Designing a minibinder against a DUF2634 protein

The target was a DUF2634 domain-containing protein from Paenibacillaceae, possibly just one domain of it. Its binding site combined a hydrophobic patch with loops rich in aromatic and acidic side chains. All structures and outcomes described here were computed, so the effects on binding, however reasonable, remain unmeasured predictions.

Target sequence: MDDREARLFRIEQLKQRITRDKSHGSLFDECIDALGSETRIYSLEASQNIVTTMVNTFNFTRWGRLDWNGFAYNGNLIRINELMKLEFINTNEDYQIIWDEYSLPVVESSLVKIIENFDDVIAVGFDTWIINFELGIIIENHHEGEITIGVKKLF

Starting binder, 86 residues: SDEVLKELEEVEKLMEEYKELAKKMGISASDNFAFNKIYGYYEELRYYFSKKDLDPNSEKYQKQRKILISAKKEIELLIERAEEEQ

Computed backbone of the complex, before any changes:
């Protein structure tokens, strides 16, 4: 079993145990605790506006998946820490985390914190998007485990 | 099972209910990203649970059941929010 498969298996086992014992909110709380005290949590109203901005900034299909045809660069990652190998990635920049559930707020944290705690971040929902709007960078973690990065324009 | 197929039918009916609410509000349901996510999950679930010889104890089956439960919750919240905005 490769490292990615082992990681996904552990994450799924954790989700099953927590769901059986706790609400979906406890996984969110665990994620916020892991990301740390400098994490920003948006109001639900602001969160809905940010989601609208995501959809208007990046092309999404009517099934709620990214349409990769509009990107100057896109690629798959086996592991999230491969982001550190990309020269246009600055891990000190703040990124917004968007989960696939209407009731969850948008959260903002530094990319380095998100990478360090990725298992806790993706455990909150089924599909997760990690975005820097200013730079036009979006990362999608699909519920089947595929991680994809897209850059709308390279300057 | 019959219970899963009934749950899928319930999600489909709730999606149709949301489409009618959106129409009354002068918008298309497909303009709502949350609806599009639910629709995408519904189509995936419909395809998965139509298969034969599914093992209810498998990890894949249990994961798809969780997505179904979440999709139903999410469409119910979407309807509730839309009704509050009328």
């Amino acid at each position: 079993m490769d490292d990615r498969e082992a990681r996904l298996f552990r994450i799924e086992q954790l989700k099953q145990r927590i769901t059986r014992d706790k609400s979906h909110g406890s996984l969110f709380d665990e994620c916020i605790d892991a990301l740390g005290s400098e994490t920003r949590i948006y109001s639900l109203e602001a969160s809905q506006n940010i989601v609208t901005t995501m959809v208007n900034t990046f092309n999404f299909t009517r099934w709620g998946r990214l349409d990769w045809n509009g990107f100057a660069y896109n690629g798959n990652l086996i592991r999230i820490n491969e982001l550190m190998k990309l020269e246009f990635i600055n891990t000190n920049e703040d990124y917004q985390i968007i989960w696939d559930e209407y009731s969850l707020p948008v959260v903002e944290s530094s990319l380095v914190k998100i990478i360090e705690n990725f298992d806790d971040v993706i455990a909150v929902g089924f599909d997760t998007w990690i975005i820097n709007f200013e730079l036009g960078i979006i990362i999608e973690n699909h519920h089947e485990g595929e991680i994809t990065i897209g850059v709308k324009k390279l300057f | 099972s019959d219970e899963v197929l009934k749950e899928l039918e319930e999600v489909e009916k709730l999606m149709e209910e949301y489409k009618e609410l959106a129409k009354k509000m002068g918008i298309s349901a497909s303009d709502n990203f949350a609806f599009n996510k639910i629709y995408g999950y519904y189509e995936e679930l419909r395809y998965y649970f139509s298969k034969k010889d599914l093992d209810p104890n498998s990890e894949k089956y249990q994961k798809q059941r969780k997505i179904l439960i979440s999709a139903k919750k999410e469409i119910e919240l979407l309807i509730e929010r839309a009704e509050e905005e009328q």

The binder met the target with its second and third helices. On helix 2, F33 lay against target V51, M54, V55, F60, G64 and W129, while Y41 hydrogen-bonded to target D100 and D127. Helix 3 ran past target Y102, F126 and H143. Each mutant was made from the best design so far and compared with it.

The first mutant, K66R with R81K, was a better predicted binder. On helix 3, K66 had formed a salt bridge with target E12; the arginine instead lay against target K15, despite their like charges, and still touched F126. K81 retained the old contact with target Y102 and added a hydrogen bond to Q48. That bond may have helped, but the two changes were not separated. Both were kept.

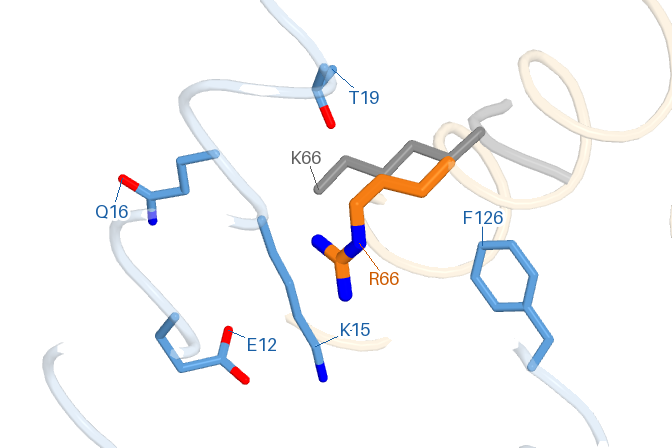
K66R, with the old side chain in gray, the new in orange, and target E12, K15, Q16, T19 and F126 in blue. Each close-up shows one of several predicted models, with close polar atoms joined by dashes; the text goes by what most predictions agree on, which may be fewer bonds.

Y39K left predicted affinity about the same. Like the tyrosine, this helix 2 lysine rested on target W63, and it also hydrogen-bonded to the backbone of target R62. Its long aliphatic stem may have stood in for the ring. Y39 stayed.

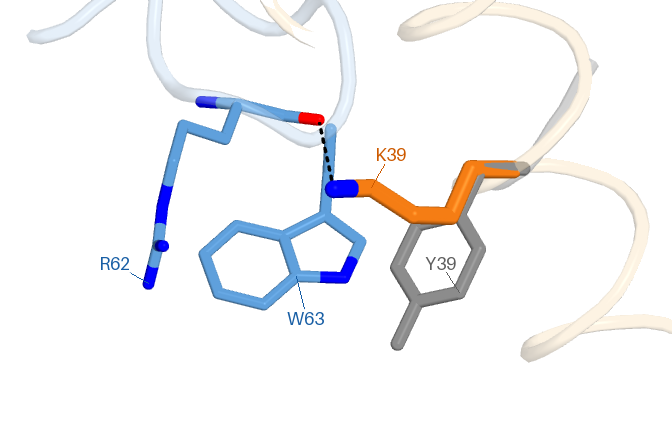
Y39K beside target R62 and W63.

Together, K37L, K63R and K73E were predicted to strengthen binding. On helix 2, leucine gave up the lysine's salt bridge to target D127 and its hydrogen bond to the G64 backbone, and nestled against target G64, D100 and W129. On helix 3, R63 preserved a hydrogen bond to the backbone of target H143 and added a salt bridge to E144. Position 73 left target H24 and only grazed L14, while binder E17 gained a salt bridge to target R7. Leucine may have avoided the cost of partly burying a charge, although no single change could be credited. All three were carried forward.

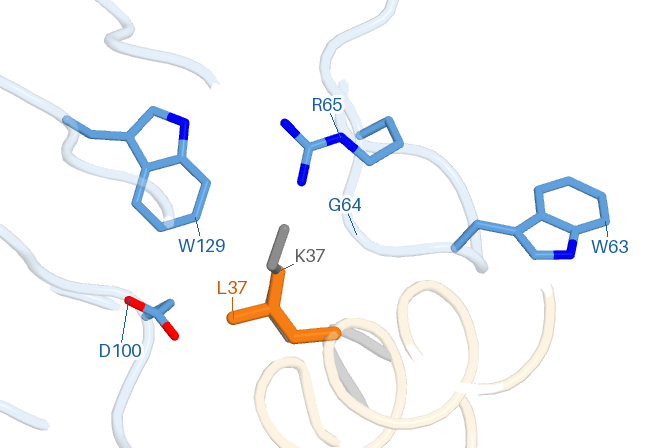
K37L among target W63, G64, R65, D100 and W129, with the old binder overlaid on the new pose.

With I67Y, predicted affinity was far lower. Both side chains reached from helix 3 to target F126 and H143, but neighboring binder R66 lost its contact with F126. The contacts hardly explained so large a drop; perhaps the ring was too bulky. The change was rejected.

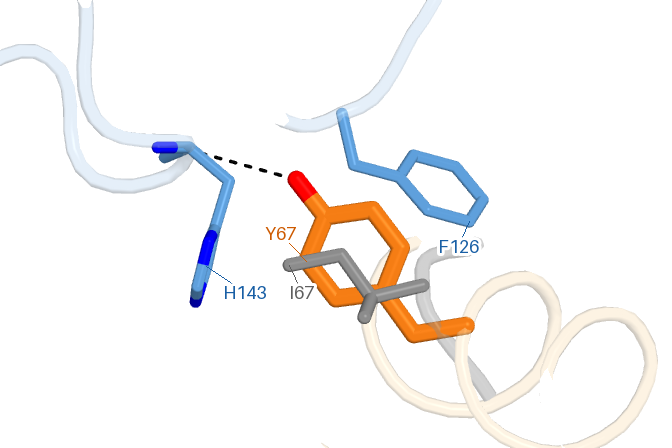
I67Y next to target F126 and H143.

The predicted effect of E83D was negative. Near the end of helix 3, glutamate had formed salt bridges with target R4 and R7, whereas aspartate made no lasting contact. Binder K60 also lost its salt bridge to target E144. Aspartate has the same charge but one methylene fewer, so it probably lacked the reach. E83 was retained.

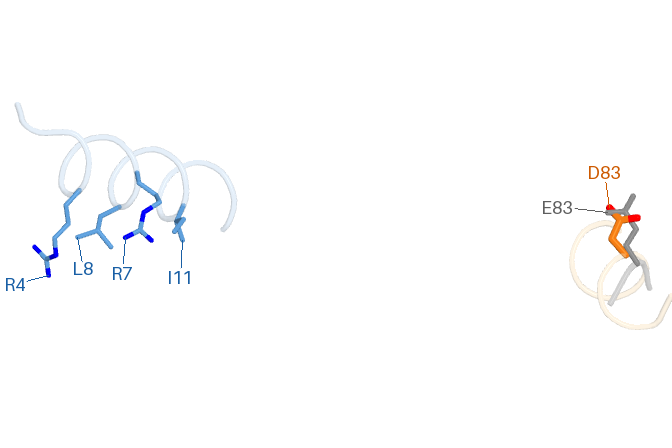
E83D with target R4, R7, L8 and I11.

L21E made little difference to predicted binding. Neither side chain at this helix 1 position engaged the target consistently, which probably explained the result, although binder E44 and R63 picked up some packing. The change was not adopted.

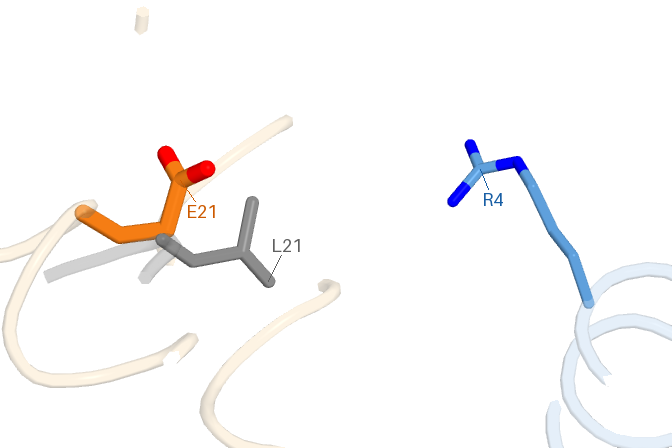
L21E shown with target R4.

Combining R66V, I79Y and K81F gave a poorer predicted binder. All three lay on helix 3. Valine touched target L14, K15, I18 and F126, and F81 stayed on target Y102, but Y79 lost the isoleucine's contact with target R7. Salt bridges from binder E17 to target R7 and from binder E83 to target R4 also disappeared. Losses near the target's N terminus may have outweighed the new packing, and the set was discarded.

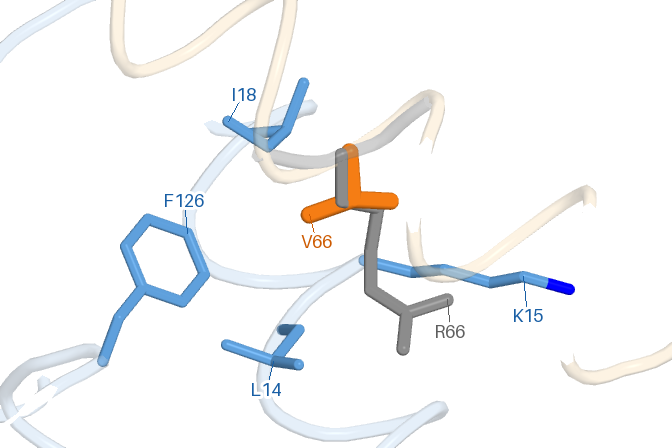
R66V near target L14, K15, I18 and F126, with the old binder superposed on the new pose.

F33E with Y41W was predicted to weaken binding greatly. The mutant could not be placed reliably on the target, leaving only the old helix 2 contacts as evidence. Glutamate would have brought a charge into the hydrophobic patch, and tryptophan lacked the hydroxyl suited to bonding with target D100 and D127. Either could have been responsible, and neither was kept.

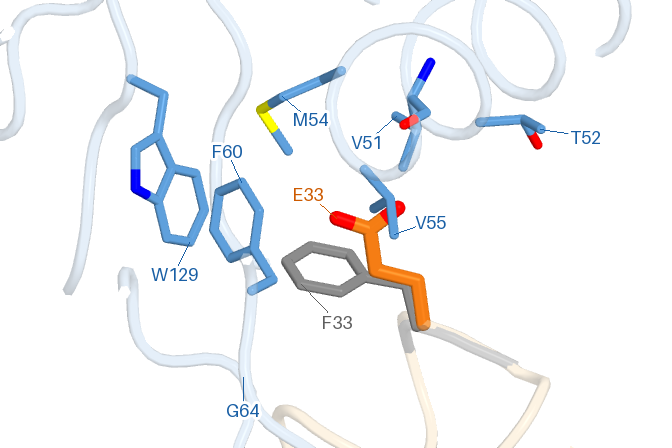
F33E overlaid on the earlier pose, among target V51, M54, V55, F60 and W129.

For E80F with K81R, the predicted effect was neutral. On helix 3, phenylalanine remained against target I11 but gave up the glutamate's salt bridge to target K15. Position 81 touched target Y102 as either lysine or arginine. Nonpolar packing may have offset the lost charge pair. The best design so far stood.

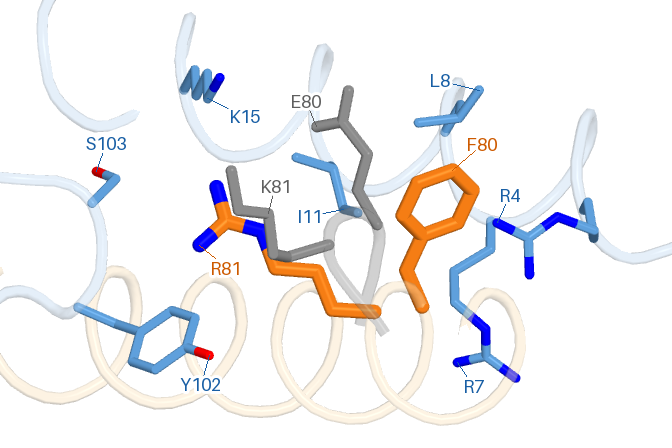
E80F and K81R with target residues including I11, K15 and Y102.

The mutant carrying G40A and L77A had much lower predicted affinity, and its position on the target was uncertain. Previously, G40 on helix 2 had just brushed target W63, and L77 on helix 3 had leaned on target L14. An added methyl group might have crowded the first site, or a shortened side chain left a gap at the second. Both changes were dropped.

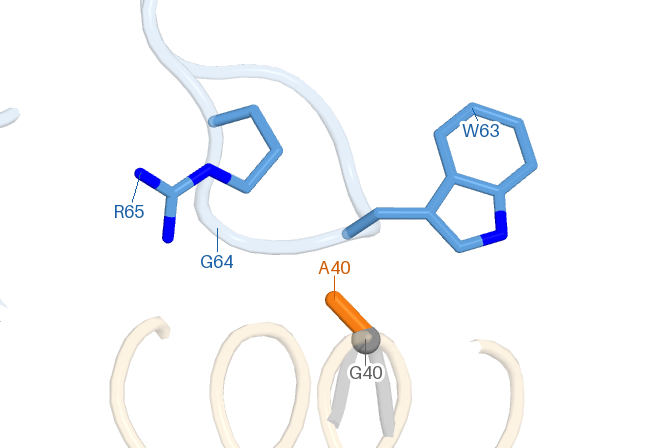
G40A placed on the earlier pose, beside target W63, G64 and R65.

K60Y, L77M and E80F, all on helix 3, produced a comparable predicted binder. Y60 replaced a salt bridge to target E144 with a hydrogen bond and packing, M77 still met target L14, and F80 lay against target I11 and K15 without the former salt bridge. Each position kept its partners, perhaps explaining the tolerance. None of these changes was carried forward.

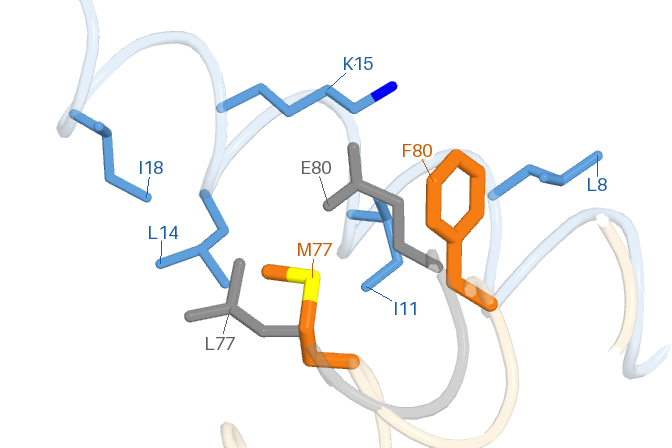
E80F and L77M with target L8, I11, L14, K15 and I18.

The predicted effect of F33M, E44K and L77M was strongly negative, and no dependable model of the complex emerged. On helix 2, F33 had filled the hydrophobic patch and E44 had hydrogen-bonded to target H143. Because L77M had been tolerated in other company, suspicion fell on the lost ring or the reversed charge. The mutant was set aside.

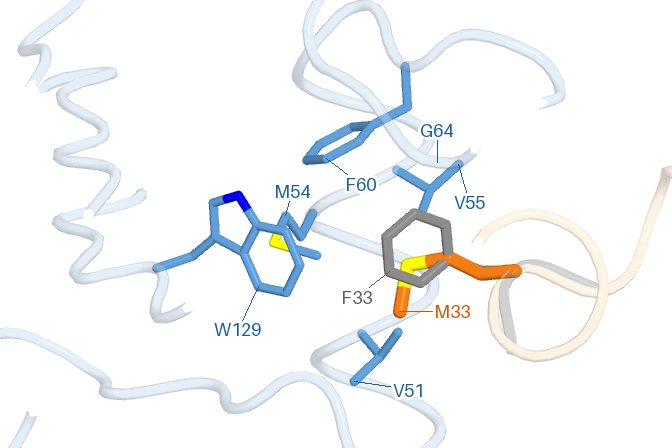
F33M superposed on the earlier pose, with target V51, M54, V55, F60, G64 and W129.

Y41Q with E44A made a far poorer predicted binder, again without a trustworthy placement. These changes removed the helix 2 side chains that had hydrogen-bonded to target D100, D127 and H143. Glutamine probably could not match tyrosine's reach and flat surface, and alanine's side chain cannot hydrogen-bond. Their separate costs were unknown, and both were rejected.

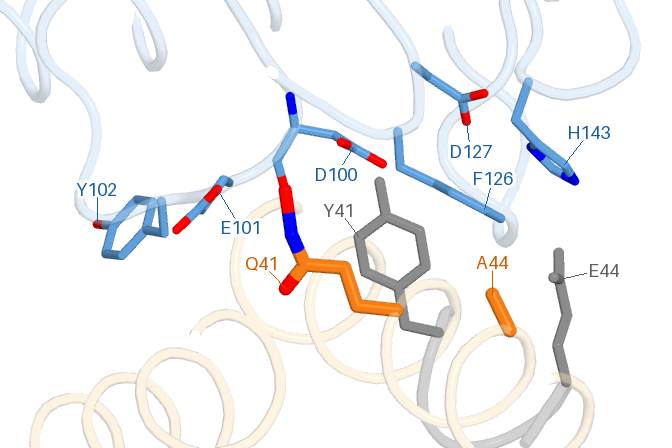
Y41Q and E44A with target residues including D100, D127 and H143.

S70H raised predicted affinity. The helix 3 serine had touched only target F126. Histidine kept that contact and also reached target D100, packing against it and hydrogen-bonding to both its side chain and backbone. Elsewhere, binder R66 gained a salt bridge to target E12, binder L77 moved from target L14 to Y102, and binder E17 lost its bridge to target R7. The larger polar ring seemed to span a gap that serine could not, and it was kept.

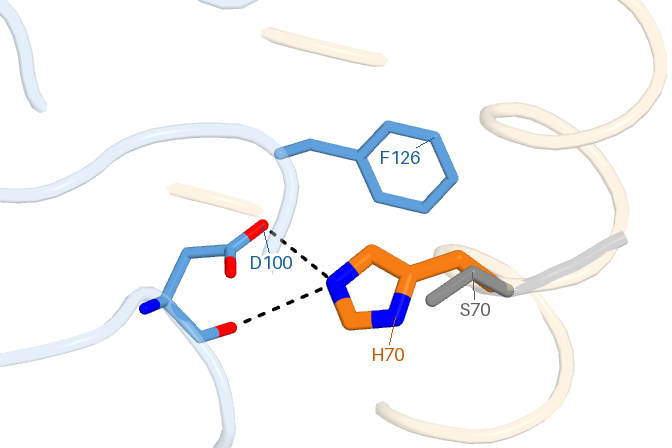
S70H beside target D100 and F126, with the old binder overlaid on the new pose.

After Y39F, predicted binding was essentially unchanged. Either ring lay on target W63, suggesting, as the lysine had, that this helix 2 position did not need the tyrosine hydroxyl. Y39 remained.

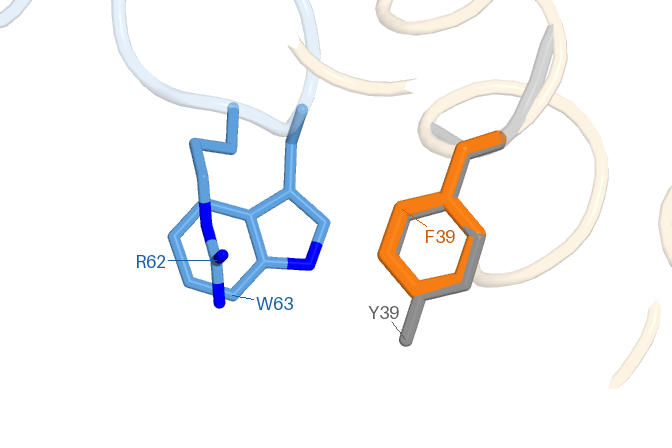
Y39F near target R62 and W63, with the old binder superposed on the new pose.

The best design overall carried K37L, K63R, K66R, S70H, K73E and R81K. It was a far better predicted binder than the starting design, and its interface was modelled with confidence.

Final sequence: SDEVLKELEEVEKLMEEYKELAKKMGISASDNFAFNLIYGYYEELRYYFSKKDLDPNSEKYQRQRRILIHAKEEIELLIEKAEEEQ

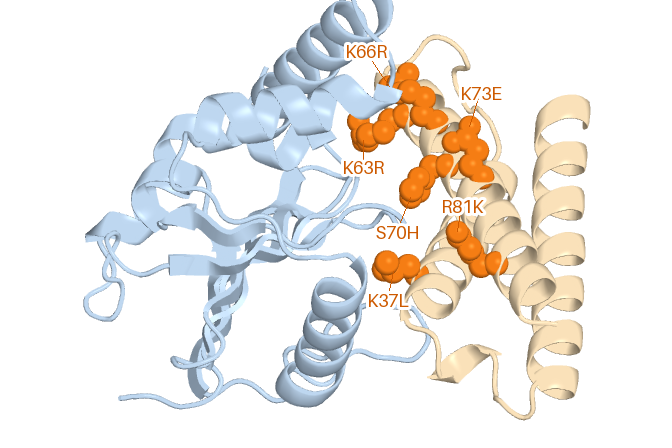
The final complex, with the target in pale blue, the binder in pale orange, and side chains changed from the start as orange spheres.

On binder helix 2, the predictions favored phenylalanine at 33 for the hydrophobic patch, with leucine nearby at 37, and tyrosine at 41 and glutamate at 44 for hydrogen bonds to target D100, D127 and H143. These preferences all came from combined changes. Position 39 accepted either a ring or a long chain against target W63. On helix 3, single changes favored compact isoleucine at 67 against target F126 and H143, hydrogen-bonding histidine at 70 for target D100, and glutamate over aspartate at 83, although that residue's salt bridges were not among the final contacts. Basic side chains at binder 60 and 66 complemented target E144 and E12, with some latitude at 60. The predictions argued against a bulky tyrosine at 67, against pairing alanines at 40 and 77, and against combinations that replaced the aromatic anchors F33 or Y41.